# Mutating a helical minibinder against a Spo0A homolog

The starting design is an 84-residue helical minibinder that lays its third and fourth helices against a Stage 0 sporulation protein A homolog from Eubacteriales.

Target: MKRVLLINDSKLENAIMKDMLSSINYEVSTTDEYHAIKAVQDFCPDYIITNYIMKEINGDQLAAVIKVQYPNVKCIISSSNPIDIGNFDRKKINAVIKTPIDRNELKRVLENVSNENAAKQVDSEAIESNKHCNKCGKLLDFNFGTYFFCPFCGNKI

Starting binder: SLAARILAGLRDPFDRRVARRAIRVYAPQLRGRRRRAFLEDLAFLMEYAGIHRRLHPGASRRRVRAVIERWLRALLADHGLRPQ

This is the structural model for those sequences.
């Protein structure tokens, strides 16, 4: 069963989205932006769906932080306002959704994101397990996928 | 007013009762922008209640009401309000 972590500072929005995703057979956990990093570690989600505008950190910034340590987690931004996916780094943000959203559209988005990632995992076994960035020297962990850019300094790999 | 617009848009008697209770009991405990934000969140909740009914037309009244009451409790918690 696929796991979705909901990250929102609104308990109402988390409750509604959790009920919707559970009705389409996802395992769901909810958190806010303050507890999100710990929640990713504990729940090991396949997807995160994060609200875009939050009090302490915006969802795109939070997703970037999560992708450093968990590069295979699919990151989806939700917003009640229209947002253009082109405004985000597609290596870190896999989709955007506008709320309110019905469960059929939400299911379609998650399925499309899952299909996109499956193709990328085929290449991970061809890459050395202990590769360092040639600019900043940081160790790159390829157990969770490939890097096109260093997650620490942005250098092209 | 936003409260009147919320009520006018509701077709289901239970949903109207939930919204009316929120407006009469809970909204007056808040002031200014906080009360407005509560009413905007209530409108969002009631929109999803309608979506839920359309997507689950065979669901029992008990199950639908339980879902909506769970959402109301989450709304109240967001605004520091206690259920009554």
């Amino acid at each position: 069963m696929k796991r979705v972590l909901l990250i929102n500072d609104s308990k109402l929005e988390n409750a509604i989205m959790k009920d919707m995703l559970s009705s389409i057979n996802y395992e769901v956990s909810t958190t806010d932006e303050y507890h999100a990093i710990k929640a990713v570690q504990d729940f090991c989600p396949d997807y995160i769906i994060t609200n875009y505008i939050m009090k302490e950190i915006n969802g795109d910034q939070l997703a970037a932080v999560i992708k450093v340590q968990y590069p295979n987690v699919k990151c989806i931004i939700s917003s009640s306002n229209p947002i253009d996916i082109g405004n985000f780094d597609r290596k870190k943000i896999n989709a955007v959704i506008k709320t309110p959203i019905d469960r059929n559209e939400l299911k379609r988005v998650l399925e499309n994101v899952s299909n996109e990632n499956a193709a990328k995992q085929v290449d991970s076994e061809a890459i050395e397990s202990n590769k360092h960035c040639n600019k900043c020297g940081k160790l790159l962990d390829f157990n969770f996928g490939t890097y096109f850019f260093c997650p620490f300094c942005g250098n092209k790999i | 007013s936003l409260a009147a617009r919320i009520l006018a848009g509701l077709r289901d008697p239970f949903d109207r009762r939930v919204a009316r209770r929120a407006i009469r009991v809970y909204a007056p405990q808040l002031r200014g922008r906080r009360r407005r934000a509560f009413l905007e969140d209530l409108a969002f909740l009631m929109e999803y209640a309608g979506i839920h009914r359309r997507l689950h037309p065979g669901a029992s009244r008990r199950r639908v009401r339980a879902v909506i009451e769970r959402w109301l409790r989450a709304l109240l918690a967001d605004h520091g309000l206690r259920p009554q």

From the binder's helix 3, Phe44, Leu45 and Tyr48 cover a hydrophobic patch formed by the target's Leu12, Ile16, Met20 and Pro100, while Leu55 and the adjoining His56 reach the target's Arg103. Helix 4 follows the target helix carrying Lys11, Ala15 and Asp19, presenting Arg70, Trp71, Ala74, Leu75 and Asp78. All structures and binding outcomes here come from computation, and none has been measured.

## Glu47Lys

The likely effect of Glu47Lys is that binding gets neither stronger nor weaker. The binder's Glu47 rests against the target's Pro100, and lysine does the same. This contact probably uses the aliphatic stem both residues share, leaving the terminal charge unimportant. The starting design remains the running best.

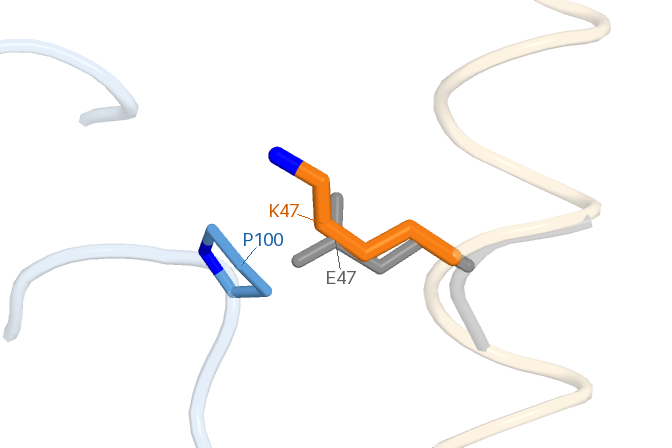
Glu47Lys beside the target's Pro100, with the old side chain gray, the new one orange and target residues blue. Only one of the repeated predictions is pictured each time, with dashes for its possible hydrogen bonds; the text follows the consensus of the predictions, so the two can differ.

## Asp78Asn

With Asp78Asn, predicted affinity worsens, and the mutation is dropped. The binder's Asp78 hydrogen-bonds to the target's Ser10 and to the backbone of Lys11 and Leu12. Asparagine keeps these bonds, so the difference may be charge. Backbone NH groups are exposed at the start of a helix, and a carboxylate caps them better than a neutral amide does.

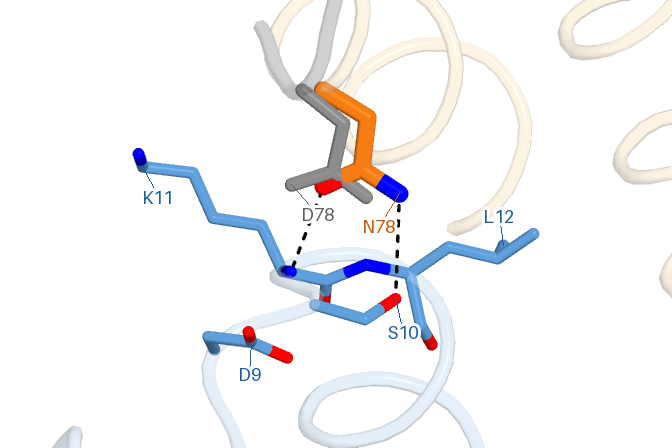
Asp78Asn with the target's Asp9, Ser10, Lys11 and Leu12.

## Leu45Tyr

Modelling Leu45Tyr suggests much poorer binding. Tyrosine still meets the target's Leu12, as leucine did, but the binder's neighboring Phe44 loses touch with the target's Ile16. The larger, rigid ring may fit badly enough to disturb the packing next door. Leucine stays.

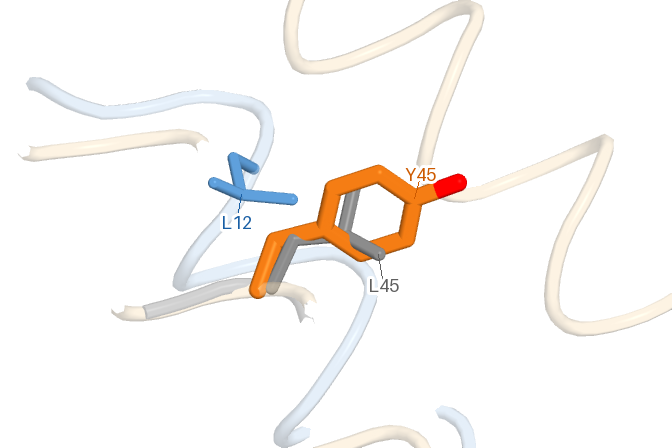
Leu45Tyr near the target's Leu12, with the old binder laid onto the new pose.

## Val67Leu

Val67Leu likely makes a tighter binder than the running best. Valine, on helix 4, only grazes the target's Asp19, whereas leucine reaches far enough to sit against it. The extra length plausibly fills space beside the bonds that the binder's Arg70 and Trp71 make to that aspartate. This mutant becomes the running best.

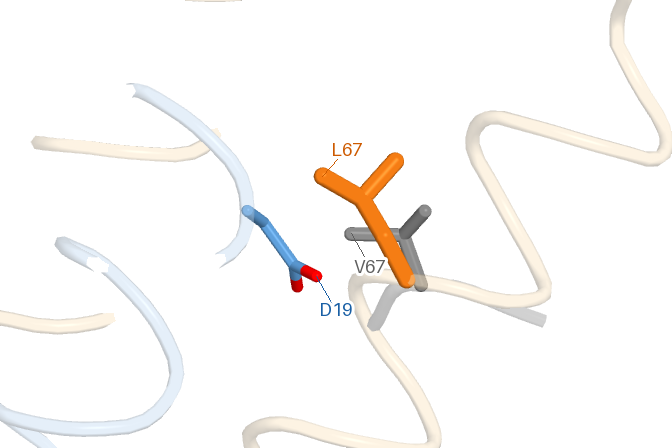
Val67Leu next to the target's Asp19.

## Leu75Thr

In the model, Leu75Thr appears to compromise binding severely and is discarded. Leucine lies against the target's Leu12, which threonine scarcely reaches. The binder's Trp71 picks up a contact with Leu12, but its Asp78 loses the hydrogen bond to the target's Ser10. A polar, β-branched residue may suit neither this greasy spot nor the helix that positions Asp78.

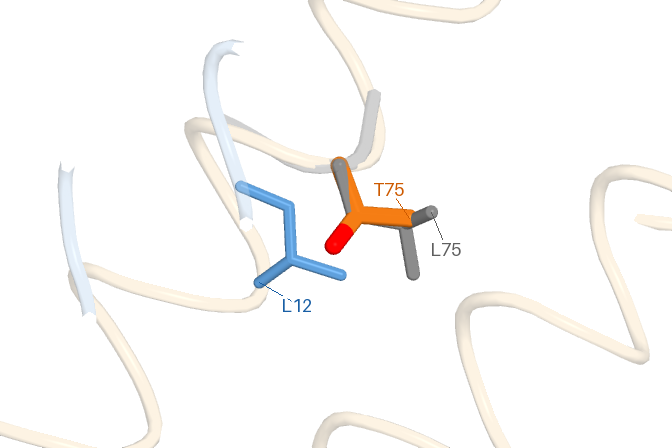
Leu75Thr and the target's Leu12.

## Arg70Met

The prediction for Arg70Met is that binding is sharply down. Arginine forms a salt bridge with the target's Asp19, while uncharged methionine finds no lasting partner. Across the interface, the binder's Phe44, Glu47 and Ile51 lose contacts with the target's Thr99, Pro100 and Asp102, respectively, although Trp71 and Ala74 gain some on the target helix. The bridge seems to help set the whole pose, and arginine is retained.

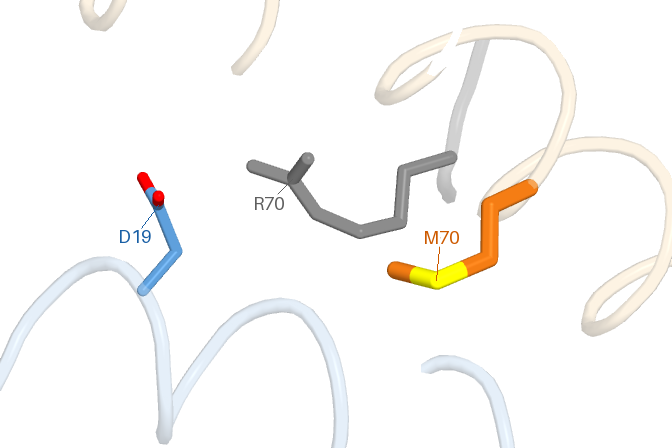
Arg70Met opposite the target's Asp19.

## Leu75Ala

Leu75Ala is expected to leave binding about where it is. Alanine still contacts the target's Leu12, and new contacts form from the binder's Asp41 to Leu12 and from its Ile51 to the target's Pro100. Lost bulk therefore cannot by itself explain the threonine result, for which polarity or branching is the likelier cause. The running best keeps leucine.

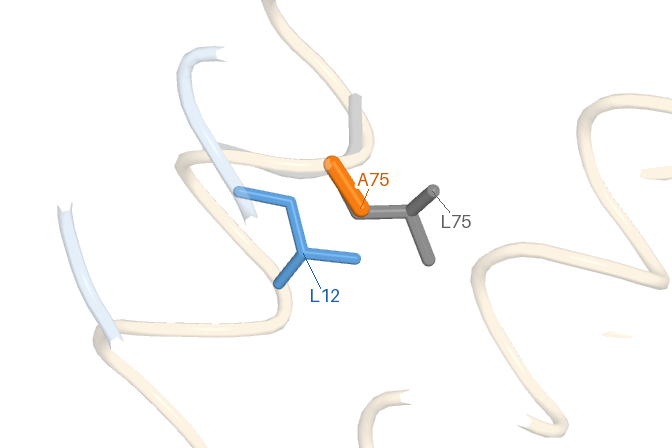
Leu75Ala alongside the target's Leu12.

## Leu67Thr

Computed affinity falls with Leu67Thr. Threonine is about valine's size and, like valine, only brushes the target's Asp19, giving up the contact leucine makes. Both short residues fare worse than leucine, which suggests that reach matters here. Leu67 stays.

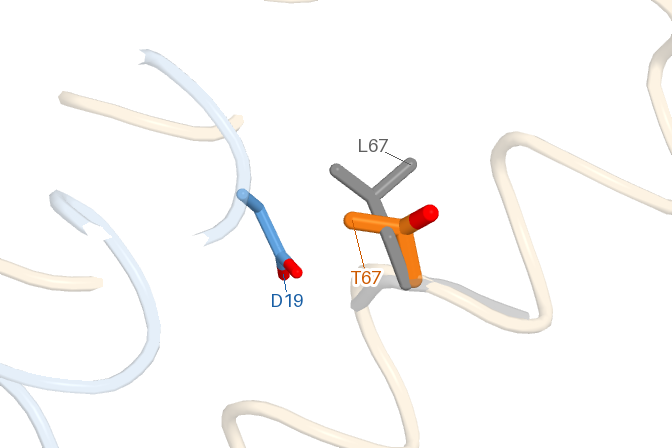
Leu67Thr by the target's Asp19, with the old binder laid onto the new pose.

## Trp71Tyr

The calculation for Trp71Tyr points to far weaker binding, so tryptophan is kept. The binder's indole covers the target's Ala15 and Ile16 and hydrogen-bonds to Asp19. Tyrosine preserves all of this and also touches Leu12, so the contacts do not explain the loss. Perhaps the broader indole matches the surface better.

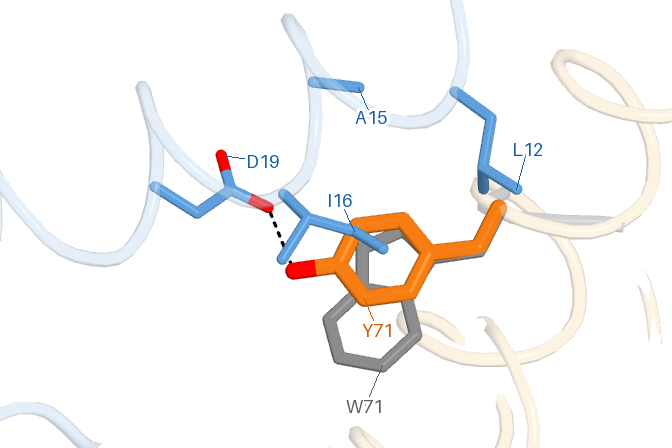
Trp71Tyr among the target's Leu12, Ala15, Ile16 and Asp19, with the old binder laid onto the new pose.

## Asp78Gln

Relative to the running best, Asp78Gln likely gives a looser binder. Glutamine keeps the hydrogen bond to the backbone of the target's Lys11 but loses those to Ser10 and the Leu12 backbone. The binder's Ala74 also comes away from Lys11. Neutral and longer than aspartate, glutamine seems a poorer helix cap, and it is not adopted.

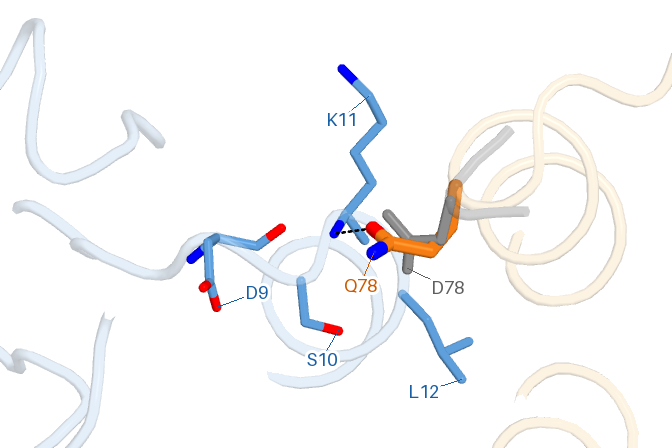
Asp78Gln facing the target's Asp9, Ser10, Lys11 and Leu12.

## Leu55Glu

Leu55Glu appears to boost binding in the model. In the running best, this leucine at the end of helix 3 simply leans on the target's Asp102. Glutamate lies against both Asp102 and Arg103 and adds hydrogen bonding that involves the Arg103 backbone, while the binder's Ala74 gains a contact with the target's Leu12. The new bonding presumably outweighs having a like charge close to Asp102. This mutant, which also carries Leu67, is now the running best.

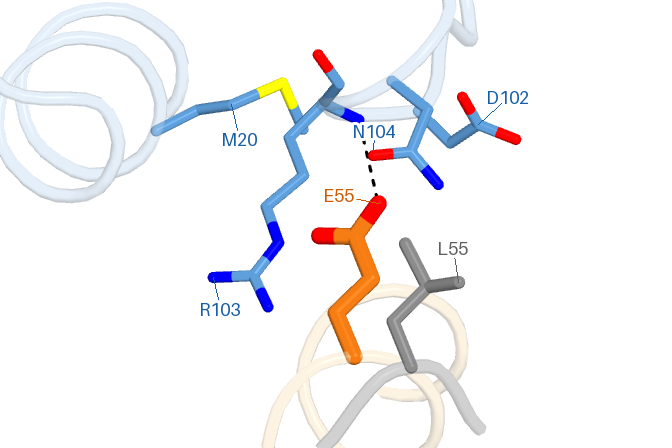
Leu55Glu with the target's Met20, Asp102, Arg103 and Asn104.

## Asp78Tyr

For Asp78Tyr, the forecast is a steep drop in binding. The ring lies across the target's Asp9, Ser10 and Lys11 but makes none of aspartate's hydrogen bonds. The binder's Ala74 also parts from the target's Lys11 and Leu12, and its Phe44 from Ile16. Bulk apparently cannot replace the cap, and aspartate stays.

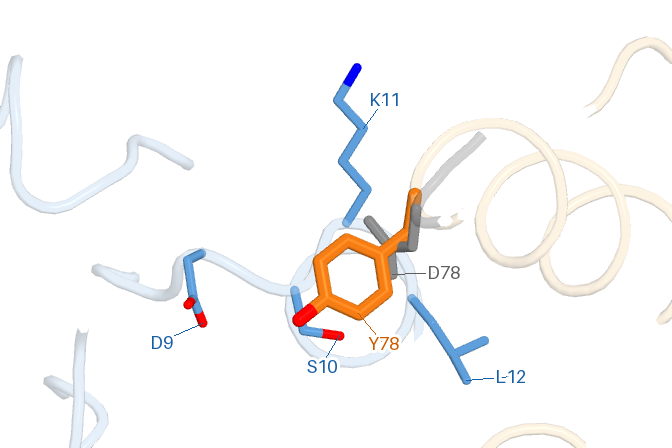
Asp78Tyr against the target's Asp9, Ser10, Lys11 and Leu12.

## Asp41Gly

Asp41Gly probably has little effect on binding. The binder's Asp41, on helix 3, is only in marginal contact with the target's Leu12, and so is glycine. The binder's Phe44 slips off the target's Pro100 at no evident cost. The aspartate side chain seems to contribute little, and the running best is unchanged.

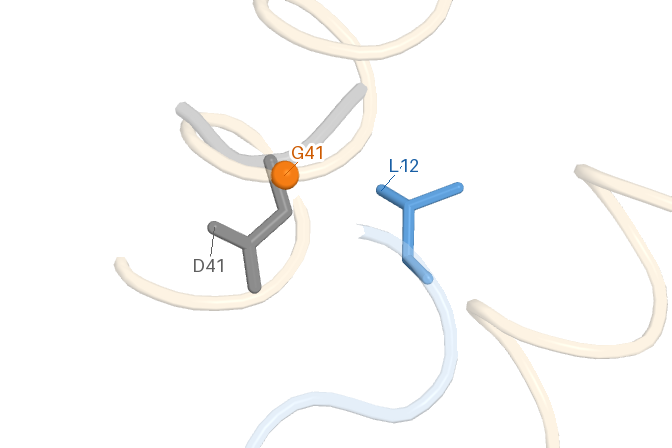
Asp41Gly near the target's Leu12.

## Asp41Arg

Predicted affinity holds steady with Asp41Arg. Unlike aspartate, arginine extends to the target's Glu13 and forms a salt bridge. A bridge at the rim may earn only enough to pay for shedding water and ordering a flexible side chain. The mutation is not carried forward.

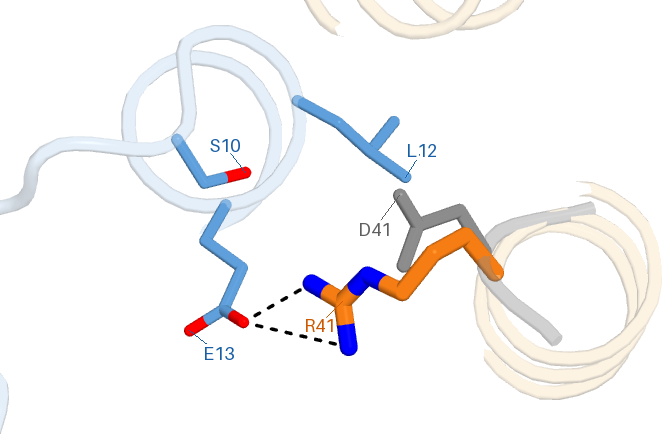
Asp41Arg with the target's Ser10, Leu12 and Glu13.

## Leu45Ile

Modelling Leu45Ile indicates weaker binding, and leucine is retained. Isoleucine keeps the contact with the target's Leu12, and the binder's Asp41 gains one there, so the contacts give no clear cause. Taken with the tyrosine mutant, this suggests that the site selects for leucine's shape as well as its hydrophobicity.

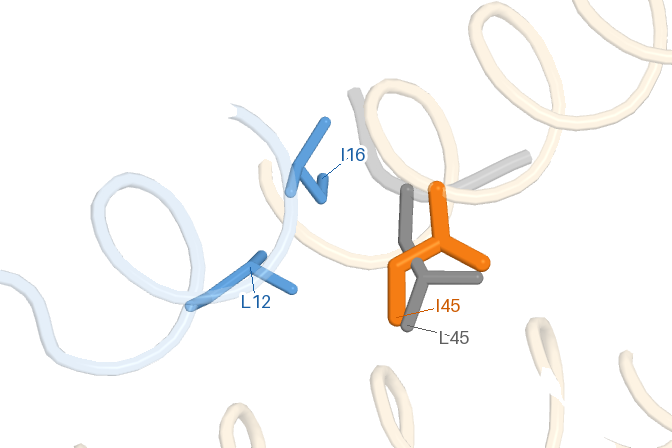
Leu45Ile beside the target's Leu12 and Ile16.

## Ala74Tyr

Ala74Tyr likely binds neither more tightly nor more loosely than the running best. Tyrosine keeps alanine's contacts with the target's Lys11 and Leu12 and adds Ala15, while the binder's Trp71 trades Ala15 for Leu12. The ring seems mostly to redistribute existing packing, and alanine stays.

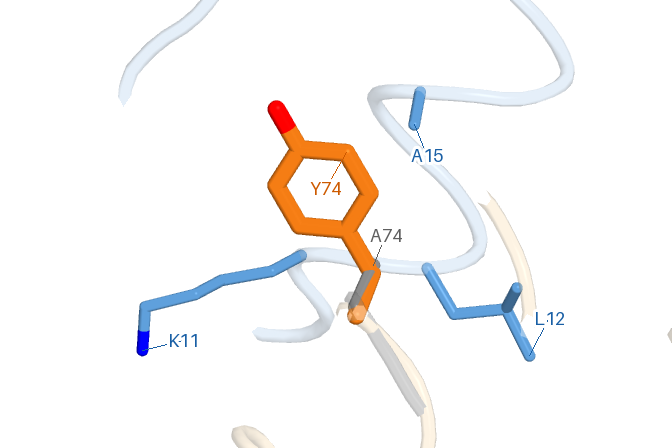
Ala74Tyr over the target's Lys11, Leu12 and Ala15.

## The final design: Leu55Glu/Val67Leu

The best design overall is Leu55Glu/Val67Leu. It is predicted to bind far better than the start, with a confidently modelled interface.

Final binder: SLAARILAGLRDPFDRRVARRAIRVYAPQLRGRRRRAFLEDLAFLMEYAGIHRREHPGASRRRVRALIERWLRALLADHGLRPQ

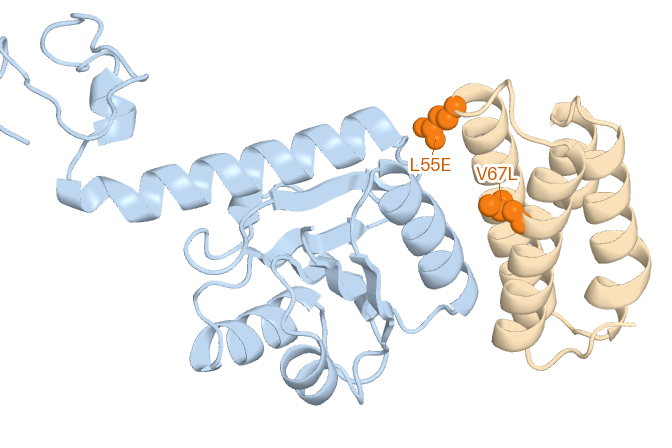
The final complex, with the target pale blue, the binder pale orange and the side chains of Leu55Glu/Val67Leu as orange spheres.

## What this target wants

The predictions favor a hydrophobic center with well-placed polar anchors around it. On the binder, the center needs leucine at 45 against the target's Leu12, tryptophan at 71 over Ala15 and Ile16, and nonpolar leucine or alanine at 75. The binder's Phe44, Tyr48 and His56 also line the interface, though they remain untested.

The favored anchors are the binder's Asp78 capping the target helix beside Ser10, Arg70 paired with the target's Asp19, with Leu67 packed alongside, and Glu55 at the backbone of the target's Arg103. Binder positions 41, 47 and 74 tolerate the changes tried, without predicted gain.

The models argue against losing the charge at 70 or 78, short side chains at 67, threonine at 75, isoleucine at 45, and tyrosine at 45, 71 or 78. Added contacts alone do not promise better predicted binding here, where shape and hydrogen-bond placement appear to count for more.